Client: The target is a diguanylate cyclase from Gammaproteobacteria: MVKKAKAAGEPLSVIALDIDHFKAVNDKHGHHVGDSVLVDTAVIFQQYSQDGDLVAQFGGEEFVTLLLCADHAEARSCAERIREGVDAGNGLDVRITVSIGVAEVNTAMESVENAFSRADKALYQAKALGRNHVCCSEAVAGGVSFT

The starting antibody Fv, numbered sequentially along each chain, is: VH: EVQLVESGGGLIQPGGSLRLSCAASGLTYDIYSDSWVRQAPGKGLEWVSVIGDVIPPFYADSVKGRFTISRDNSKNTLYLQMNSLRAEDTAVYYCARLQFRPVSWGQGTLVTVSS VL: DIQMTQSPSSLSASVGDRVTITCQASQDIDDNLNWYQQKPGKAPKLLIYDADSLQTGVPSRFSGSGSGTDFTFTISSLQPEDIATYYCQQKGISLRTFGQGTRLEIK

Co-folded model of the target and the binder:
């Protein structure tokens, strides 16, 4: 995925997602409901991931995807649609929200691994700002800016 | 529930190569991440590598450039190619899979790097 | 890489004692911390995920707390079957570092 996007000069973005207050879901509704919430949230996240994009789990309630052909603005818009869809209860039996971090990969100035780390830090910021938020990572220093 | 079985461990000389396999069976999902974790005799757990469908391979600094994690989805099998082996790579190697929950672990396979 | 420092490295306690193990991360990891139990010759067993969430089937005498860089694992009343080595683990997209471990023995 990353090698193809880099070779084609296509924009590439990382979206990291965490289910807000997942412990409370388990405590109130039991683990079998919590398991359903995990699966349903992952399905929603995958549905908003475009053709050829894949979703992976990296924590108990934490997911990540790599969006092909998505610059910073498009990735942020996608993340907001996901957040809003979850907040509205689409496809979910239990009311939850998600916090989301976004980072556009600067393939010229950073490793892909670093972009995943920046998305993770942006996710932490969304949680620190009160959850149910999308936060985007700042541009990598040393990049060329034209706007 | 997923079951994980490691294989491919053995005795190898320093500088040699081995490939470990971790076969997954039972209930599997498209959304997951797979890891290798090792434990030297009498020592603690050390994370080695992780891979997922969208997650590119990540490595601990101690193995970067020498080890390669990969998957064959058609065989539901995780691999660890270990090159330029050193004595400090001697350990039991576990595979682990996170697919929703809980984390599943294999039984481990022993790699011994000795002259 | 993130460094995970556990304290103490070993501990002796009597049945019924309250046991506390700490873990310090070299960077803020929020609540992205797991606690594992490992008995000799066995694969590790997850006890606590996300700092304070008890895994299904784990006895309620086990608990965790903390966020940021400082984390605590507690056994409220030590039982004989709790003899094991305990590990904290940072989790993230790219880094999943374990602490050095704490060996727990009964005395």
């Amino acid at each position: 995925m990353v090698k193809k996007a880099k070779a084609a000069g296509e924009p590439l973005s990382v979206i990291a997602l965490d289910i807000d207050h997942f412990k409370a879901v388990n405590d109130k509704h039991g683990h079998h409901v919590g398991d359903s919430v995990l699966v349903d949230t992952a399905v929603i996240f995958q549905q908003y991931s475009q053709d050829g994009d894949l979703v992976a789990q990296f924590g108990g309630e934490e997911f990540v995807t790599l969006l092909l052909c998505a610059d910073h603005a498009e990735a942020r818009s996608c993340a907001e649609r996901i957040r809003e869809g979850v907040d509205a209860g689409n496809g979910l039996d239990v009311r939850i929200t998600v916090s989301i971090g976004v980072a556009e990969v600067n393939t010229a100035m950073e490793s892909v691994e670093n972009a995943f780390s920046r998305a993770d830090k942006a996710l932490y910021q969304a949680k620190a700002l009160g959850r149910n938020h999308v936060c985007c990572s700042e541009a990598v220093a040393g990049g060329v800016s034209f706007t | 529930e997923v079951q994980l079985v490691e294989s491919g461990g053995g005795l190898i000389q320093p500088g040699g190569s081995l490939r470990l396999s971790c076969a997954a069976s039972g209930l599997t999902y498209d959304i997951y991440s797979d890891s290798w974790v090792r434990q030297a005799p009498g020592k603690g757990l050390e994370w080695v590598s992780v891979i997922g469908d969208v997650i590119p391979p990540f490595y601990a600094d101690s193995v970067k450039g020498r080890f390669t994690i990969s998957r064959d989805n058609s065989k539901n099998t995780l691999y660890l190619q270990m090159n330029s082996l050193r004595a400090e790579d001697t350990a039991v190697y576990y595979c682990a899979r996170l697919q929703f929950r809980p984390v599943s672990w294999g039984q481990g396979t022993l790699v011994t790097v000795s002259s | 890489d993130i460094q995970m420092t556990q304290s103490p490295s070993s501990l002796s306690a009597s049945v019924g004692d309250r046991v506390t193990i700490t873990c310090q991360a070299s960077q803020d990891i929020d609540d992205n911390l797991n606690w594992y139990q490992q008995k000799p010759g066995k694969a590790p067993k997850l006890l606590i995920y996300d700092a304070d969430s008890l895994q299904t089937g784990v006895p309620s005498r086990f608990s965790g707390s903390g966020s940021g860089t400082d984390f605590t694992f507690t056994i409220s009343s030590l039982q004989p079957e709790d003899i094991a080595t305990y590990y904290c683990q940072q989790k993230g997209i790219s880094l999943r570092t374990f602490g050095q471990g704490t060996r727990l023995e009964i005395k």

Consultant: Every structure and outcome here is a computed prediction, untested by experiment.

Client: What does H:L98N do?

Consultant: It ranks far lower than the start. In CDR-H3, H:L98 rests against target residues Q57, F58 and G59, whereas asparagine yields no reliable binding pose. A smaller, polar side chain probably covers that stretch of strand poorly.

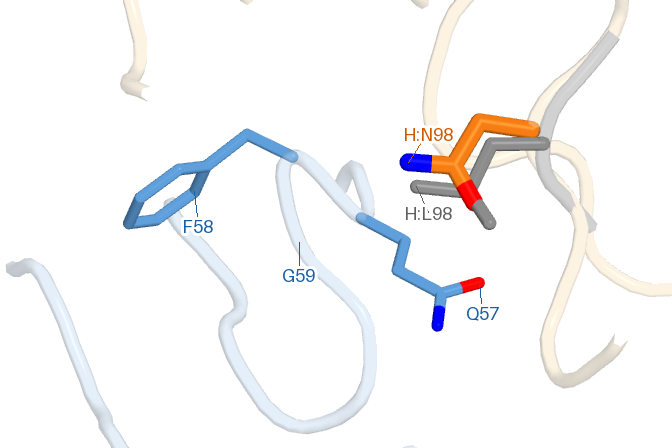
H:L98N overlaid on the starting pose near Q57, F58 and G59, with the old side chain gray, the new one orange and the target blue. Throughout, dashed lines are the polar contacts of just the one model drawn; the text goes by what most predictions agree on, which may be fewer bonds.

Client: What about L:K91Y with L:S94T?

Consultant: This mutant comes out ahead in the prediction and becomes the incumbent. In CDR-L3, L:K91 forms a salt bridge with target E62. Tyrosine hydrogen-bonds to E62 instead and packs against it and G59, plausibly adding surface contact while retaining a polar partner. L:T94 grazes target E113, F116 and S117, where serine only brushes S117. Neither substitution can be credited separately.

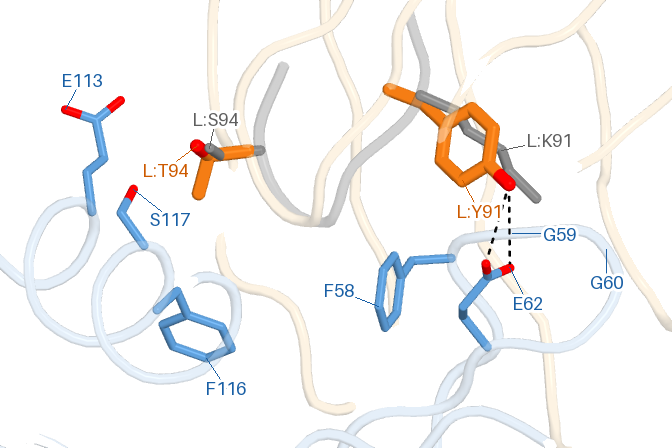
L:K91Y and L:S94T, with target G59, E62, E113, F116 and S117.

Client: And H:I31L with L:D28S?

Consultant: The pair is predicted to bind more weakly than the incumbent. In CDR-H1, H:I31 packs against target A42, V55, A56 and F63. Leucine loses the last two, though its backbone gains a hydrogen bond to Q57. In CDR-L1, serine preserves the hydrogen bond from L:D28 to target Y124, so the lost packing is the likelier cause.

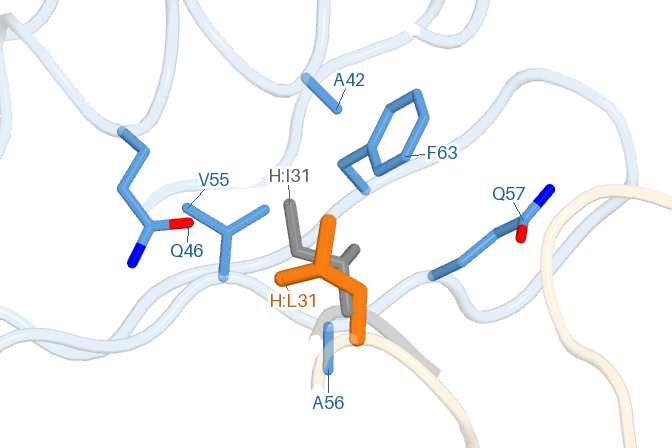
H:I31L among target A42, V55, A56, Q57 and F63.

Client: How does H:L98Q fare?

Consultant: It falls far behind in the prediction. No dependable pose replaces leucine's fit against target Q57, F58 and G59. Glutamine is longer than asparagine, which suggests that extra reach does not compensate for polarity.

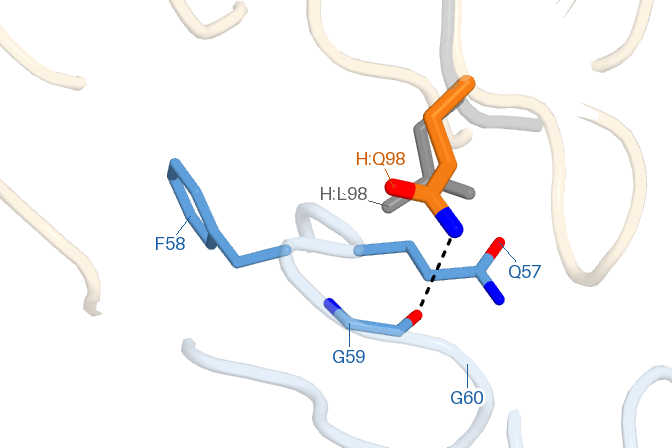
H:L98Q beside target Q57, F58, G59 and G60.

Client: What happens with H:L98R and L:T94S?

Consultant: Together they rank much lower, and the binder's placement becomes uncertain. Serine restores the starting residue at a lightly contacting position. Arginine is the stronger suspect, since it puts a long, charged side chain where leucine lies against the target strand.

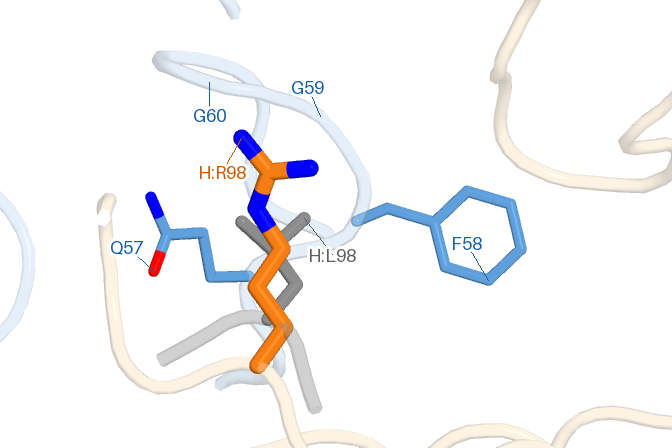
H:L98R beside target Q57, F58, G59 and G60.

Client: Suppose we combine H:I31L, L:S53Q and L:L95H?

Consultant: That mutant comes out behind in the prediction. L:Q53 in CDR-L2 packs against target K23, which serine scarcely reaches, and L:H95 in CDR-L3 hydrogen-bonds to target E113, where leucine has no steady contact. However, H:L31 again loses A56 and F63, and H:R101 loses hydrogen bonds to target N26 and H31. Those losses may outweigh the gains.

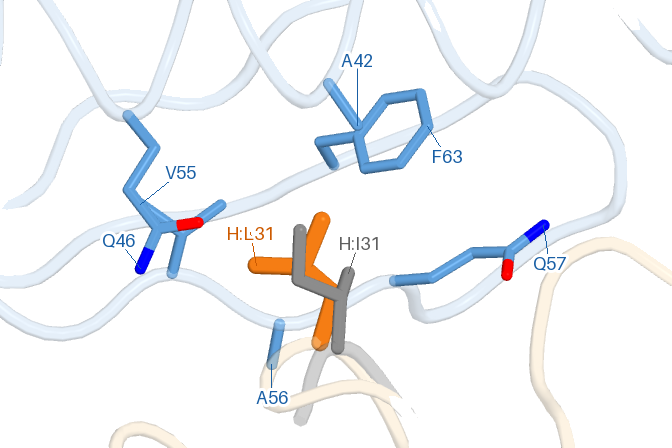
H:I31L with target A42, V55, A56 and F63.

Client: What about H:F100V with L:I93V?

Consultant: Predicted binding is far weaker, with no trustworthy pose. In the incumbent, H:F100 of CDR-H3 fits against target L38, V39, A42 and F63, while L:I93 of CDR-L3 meets F58, V64, F116 and D120. Valine is nonpolar too, but probably too short for one or both of these largely hydrophobic patches.

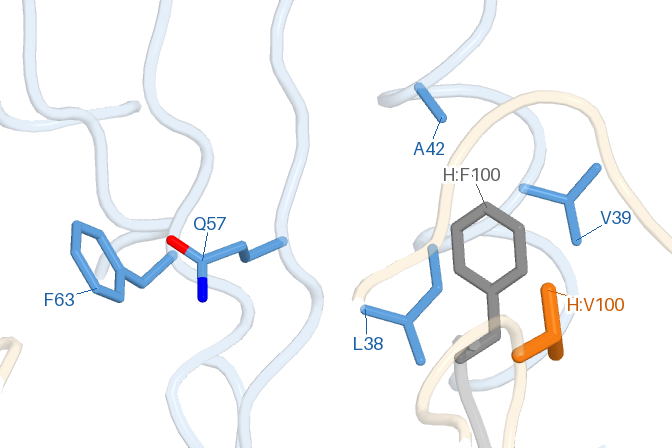
H:F100V among target L38, V39, A42, Q57 and F63.

Client: And H:I31L, H:V54G and L:L95H together?

Consultant: They rank far below the incumbent. H:L31 keeps only target A42 and V55. In CDR-H2, H:V54 contacts target L54 through A56 and V64 through L66, whereas glycine just brushes L54. L:H95 hardly reaches E113. Packing thins at two heavy-chain sites, but this mutant cannot tell us which matters.

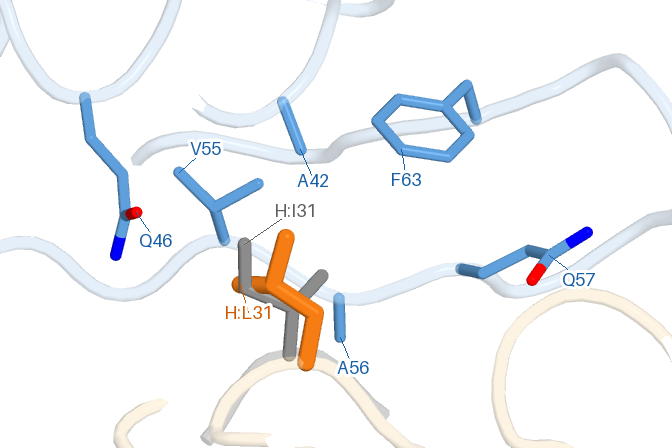
H:I31L near target A42, Q46, V55, A56 and F63.

Client: How do H:L98S and L:I93G compare?

Consultant: The prediction puts them far behind, without a settled pose. Serine is another polar replacement for the leucine on target Q57 through G59, and glycine removes the side chain lying against F58, V64 and F116. Either loss could suffice.

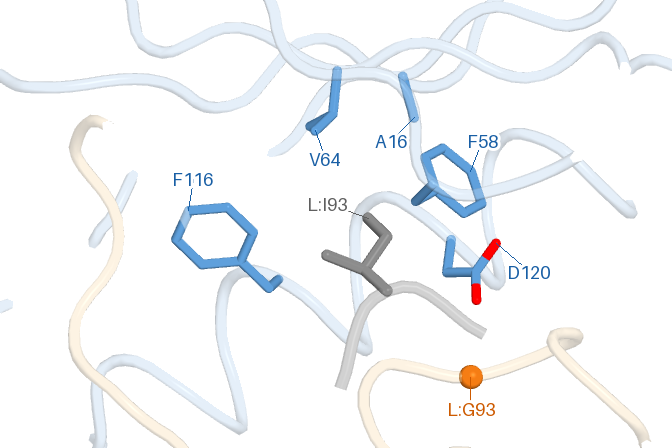
L:I93G overlaid on the incumbent's pose, with target F58, V64, F116 and D120.

Client: What does H:I31L do alone?

Consultant: It is predicted to bind much more weakly. Of isoleucine's partners, leucine retains only target A56. H:F100 also loses A42 and F63, and H:S33 loses its hydrogen bond to the Q57 backbone. The two residues are isomers, so shape seems decisive: isoleucine branches nearer the backbone, which may suit this spot and support neighbouring contacts.

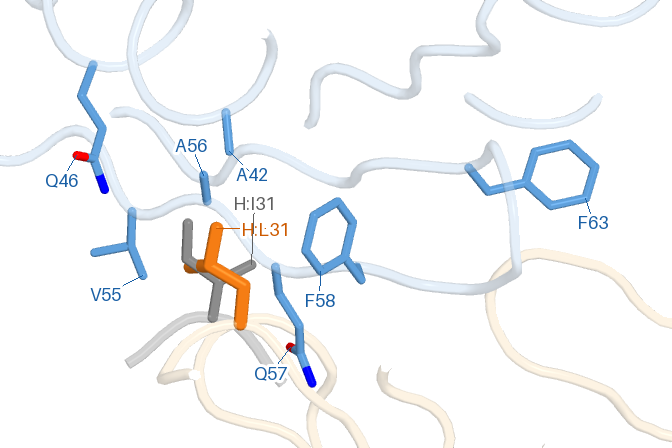
H:I31L alongside target A42, V55, A56, Q57 and F63.

Client: What about H:V54G, L:Y49L and L:S53Q?

Consultant: This combination ranks higher and is carried forward. H:G54 gives up nearly all of valine's packing, while neighbouring H:I55 gains target F116. In the framework, L:L49 keeps target G60 but loses tyrosine's contact with F22 and hydrogen bond to N26. L:Q53 now bonds to N26 and packs against K23. L:T94 and L:R96 gain hydrogen bonds to S117 and the F58 backbone, while L:D31 loses both its salt bridge to K127 and its close like-charge approach to E62.

Glycine may let the loop resettle, though no substitution is isolated. Valine's many contacts evidently are not essential in this setting.

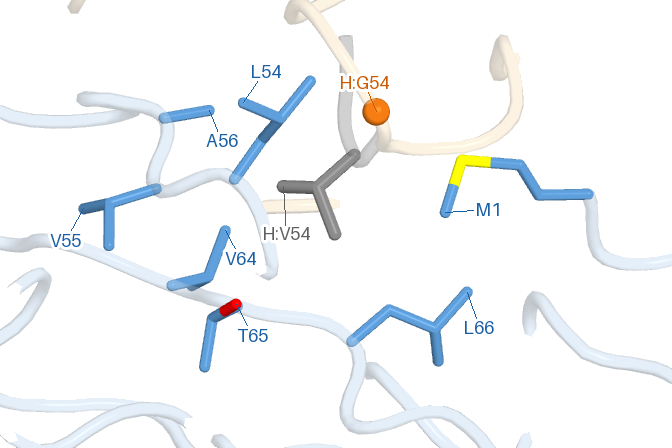
H:V54G near target L54, V55, A56, V64, T65 and L66.

Client: And H:V50W?

Consultant: It is predicted to bind more tightly, making it the new incumbent. In CDR-H2, valine touches only target F58, while tryptophan spans F58 and A56. The broad ring probably covers this nonpolar surface better. L:I93 also gains a backbone hydrogen bond to D120, although H:L98 loses F58, L:Q53 loses N26 and H:K64 loses a salt bridge to E113.

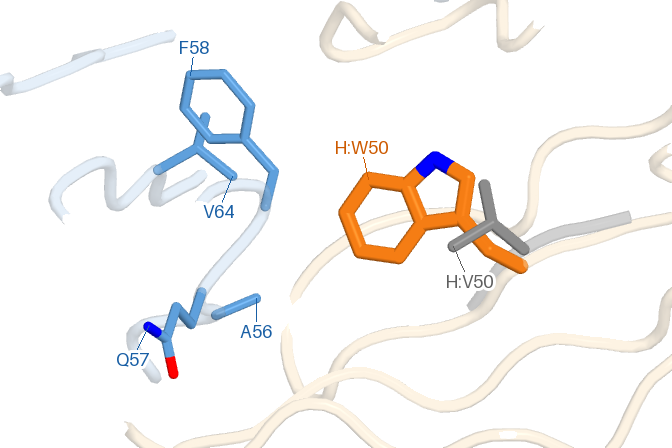
H:V50W beside target A56, Q57, F58 and V64.

Client: What comes of H:R101Q with L:D28N?

Consultant: They rank about level, so the incumbent stays. H:R101 in CDR-H3 forms a salt bridge with target D35, whereas glutamine packs against L38. L:N28 preserves the hydrogen bond to target Y124. Neither charge appears necessary, at least when both go together.

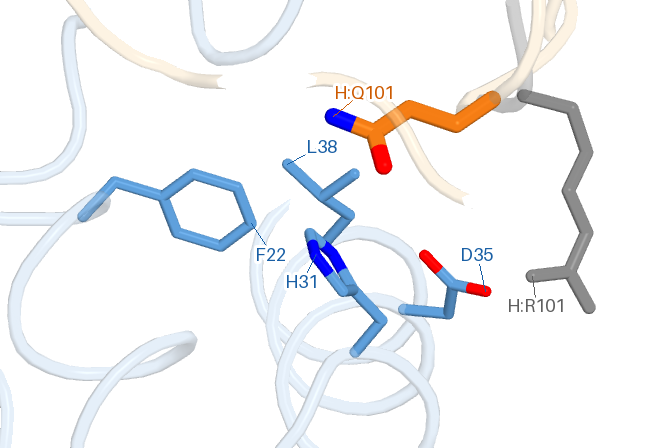
H:R101Q with target F22, H31, D35 and L38.

Client: How about H:I55R with L:Q53I?

Consultant: This mutant lands far behind in the prediction and has no convincing pose. H:I55 in CDR-H2 packs against target A56, T65 and F116, a mostly nonpolar setting that probably accommodates arginine badly. Isoleucine also replaces the polar glutamine beside target K23, so the blame may be shared.

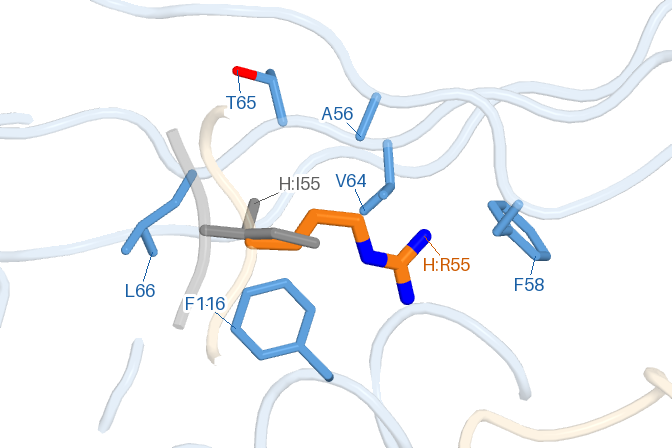
H:I55R overlaid on the incumbent's pose, near target A56, T65 and F116.

Client: And H:P57E?

Consultant: The ranking is essentially unchanged, and the substitution is not kept. This CDR-H2 proline only skims target E113, and glutamate makes no lasting contact, consistent with a position outside the main interface.

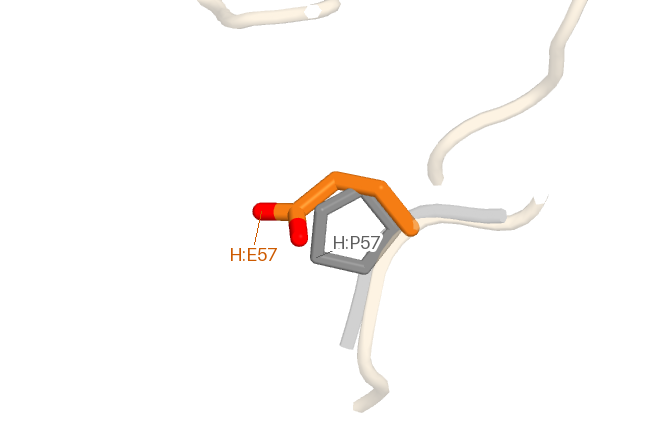
H:P57E, with no target residue close enough to be drawn.

Client: Which design is best overall?

Consultant: The one carrying H:V50W, H:V54G, L:Y49L, L:S53Q, L:K91Y and L:S94T. It ranks far above the start, with a confidently predicted interface.

Its sequence is: VH: EVQLVESGGGLIQPGGSLRLSCAASGLTYDIYSDSWVRQAPGKGLEWVSWIGDGIPPFYADSVKGRFTISRDNSKNTLYLQMNSLRAEDTAVYYCARLQFRPVSWGQGTLVTVSS VL: DIQMTQSPSSLSASVGDRVTITCQASQDIDDNLNWYQQKPGKAPKLLILDADQLQTGVPSRFSGSGSGTDFTFTISSLQPEDIATYYCQQYGITLRTFGQGTRLEIK

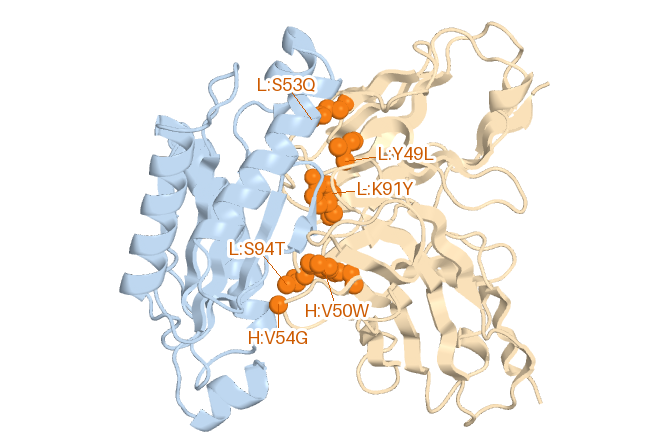
The final complex, with the target pale blue, the binder pale orange and side chains differing from the start as orange spheres.

Client: So what does this target want from a binder?

Consultant: The predictions favor well-fitted hydrophobic coverage of the target's V55 to G59 strand and its neighbours. Single substitutions support H:I31 against A42, V55 and F63, H:L98 against Q57 and G59, and H:W50 over A56 and F58. Combined substitutions suggest keeping the aromatic H:F100 against L38, V39, A42 and F63, keeping H:I55 and L:I93 against F116, and using L:Y91 to pack and hydrogen-bond at E62.

The polar contacts at target D35 and Y124 appear to accept neutral partners, and H:P57 tolerates glutamate. The predictions argue against leucine in place of H:I31 and polar replacements for H:L98 and, less certainly, against shrinking H:F100 or L:I93 or putting a charge in place of H:I55.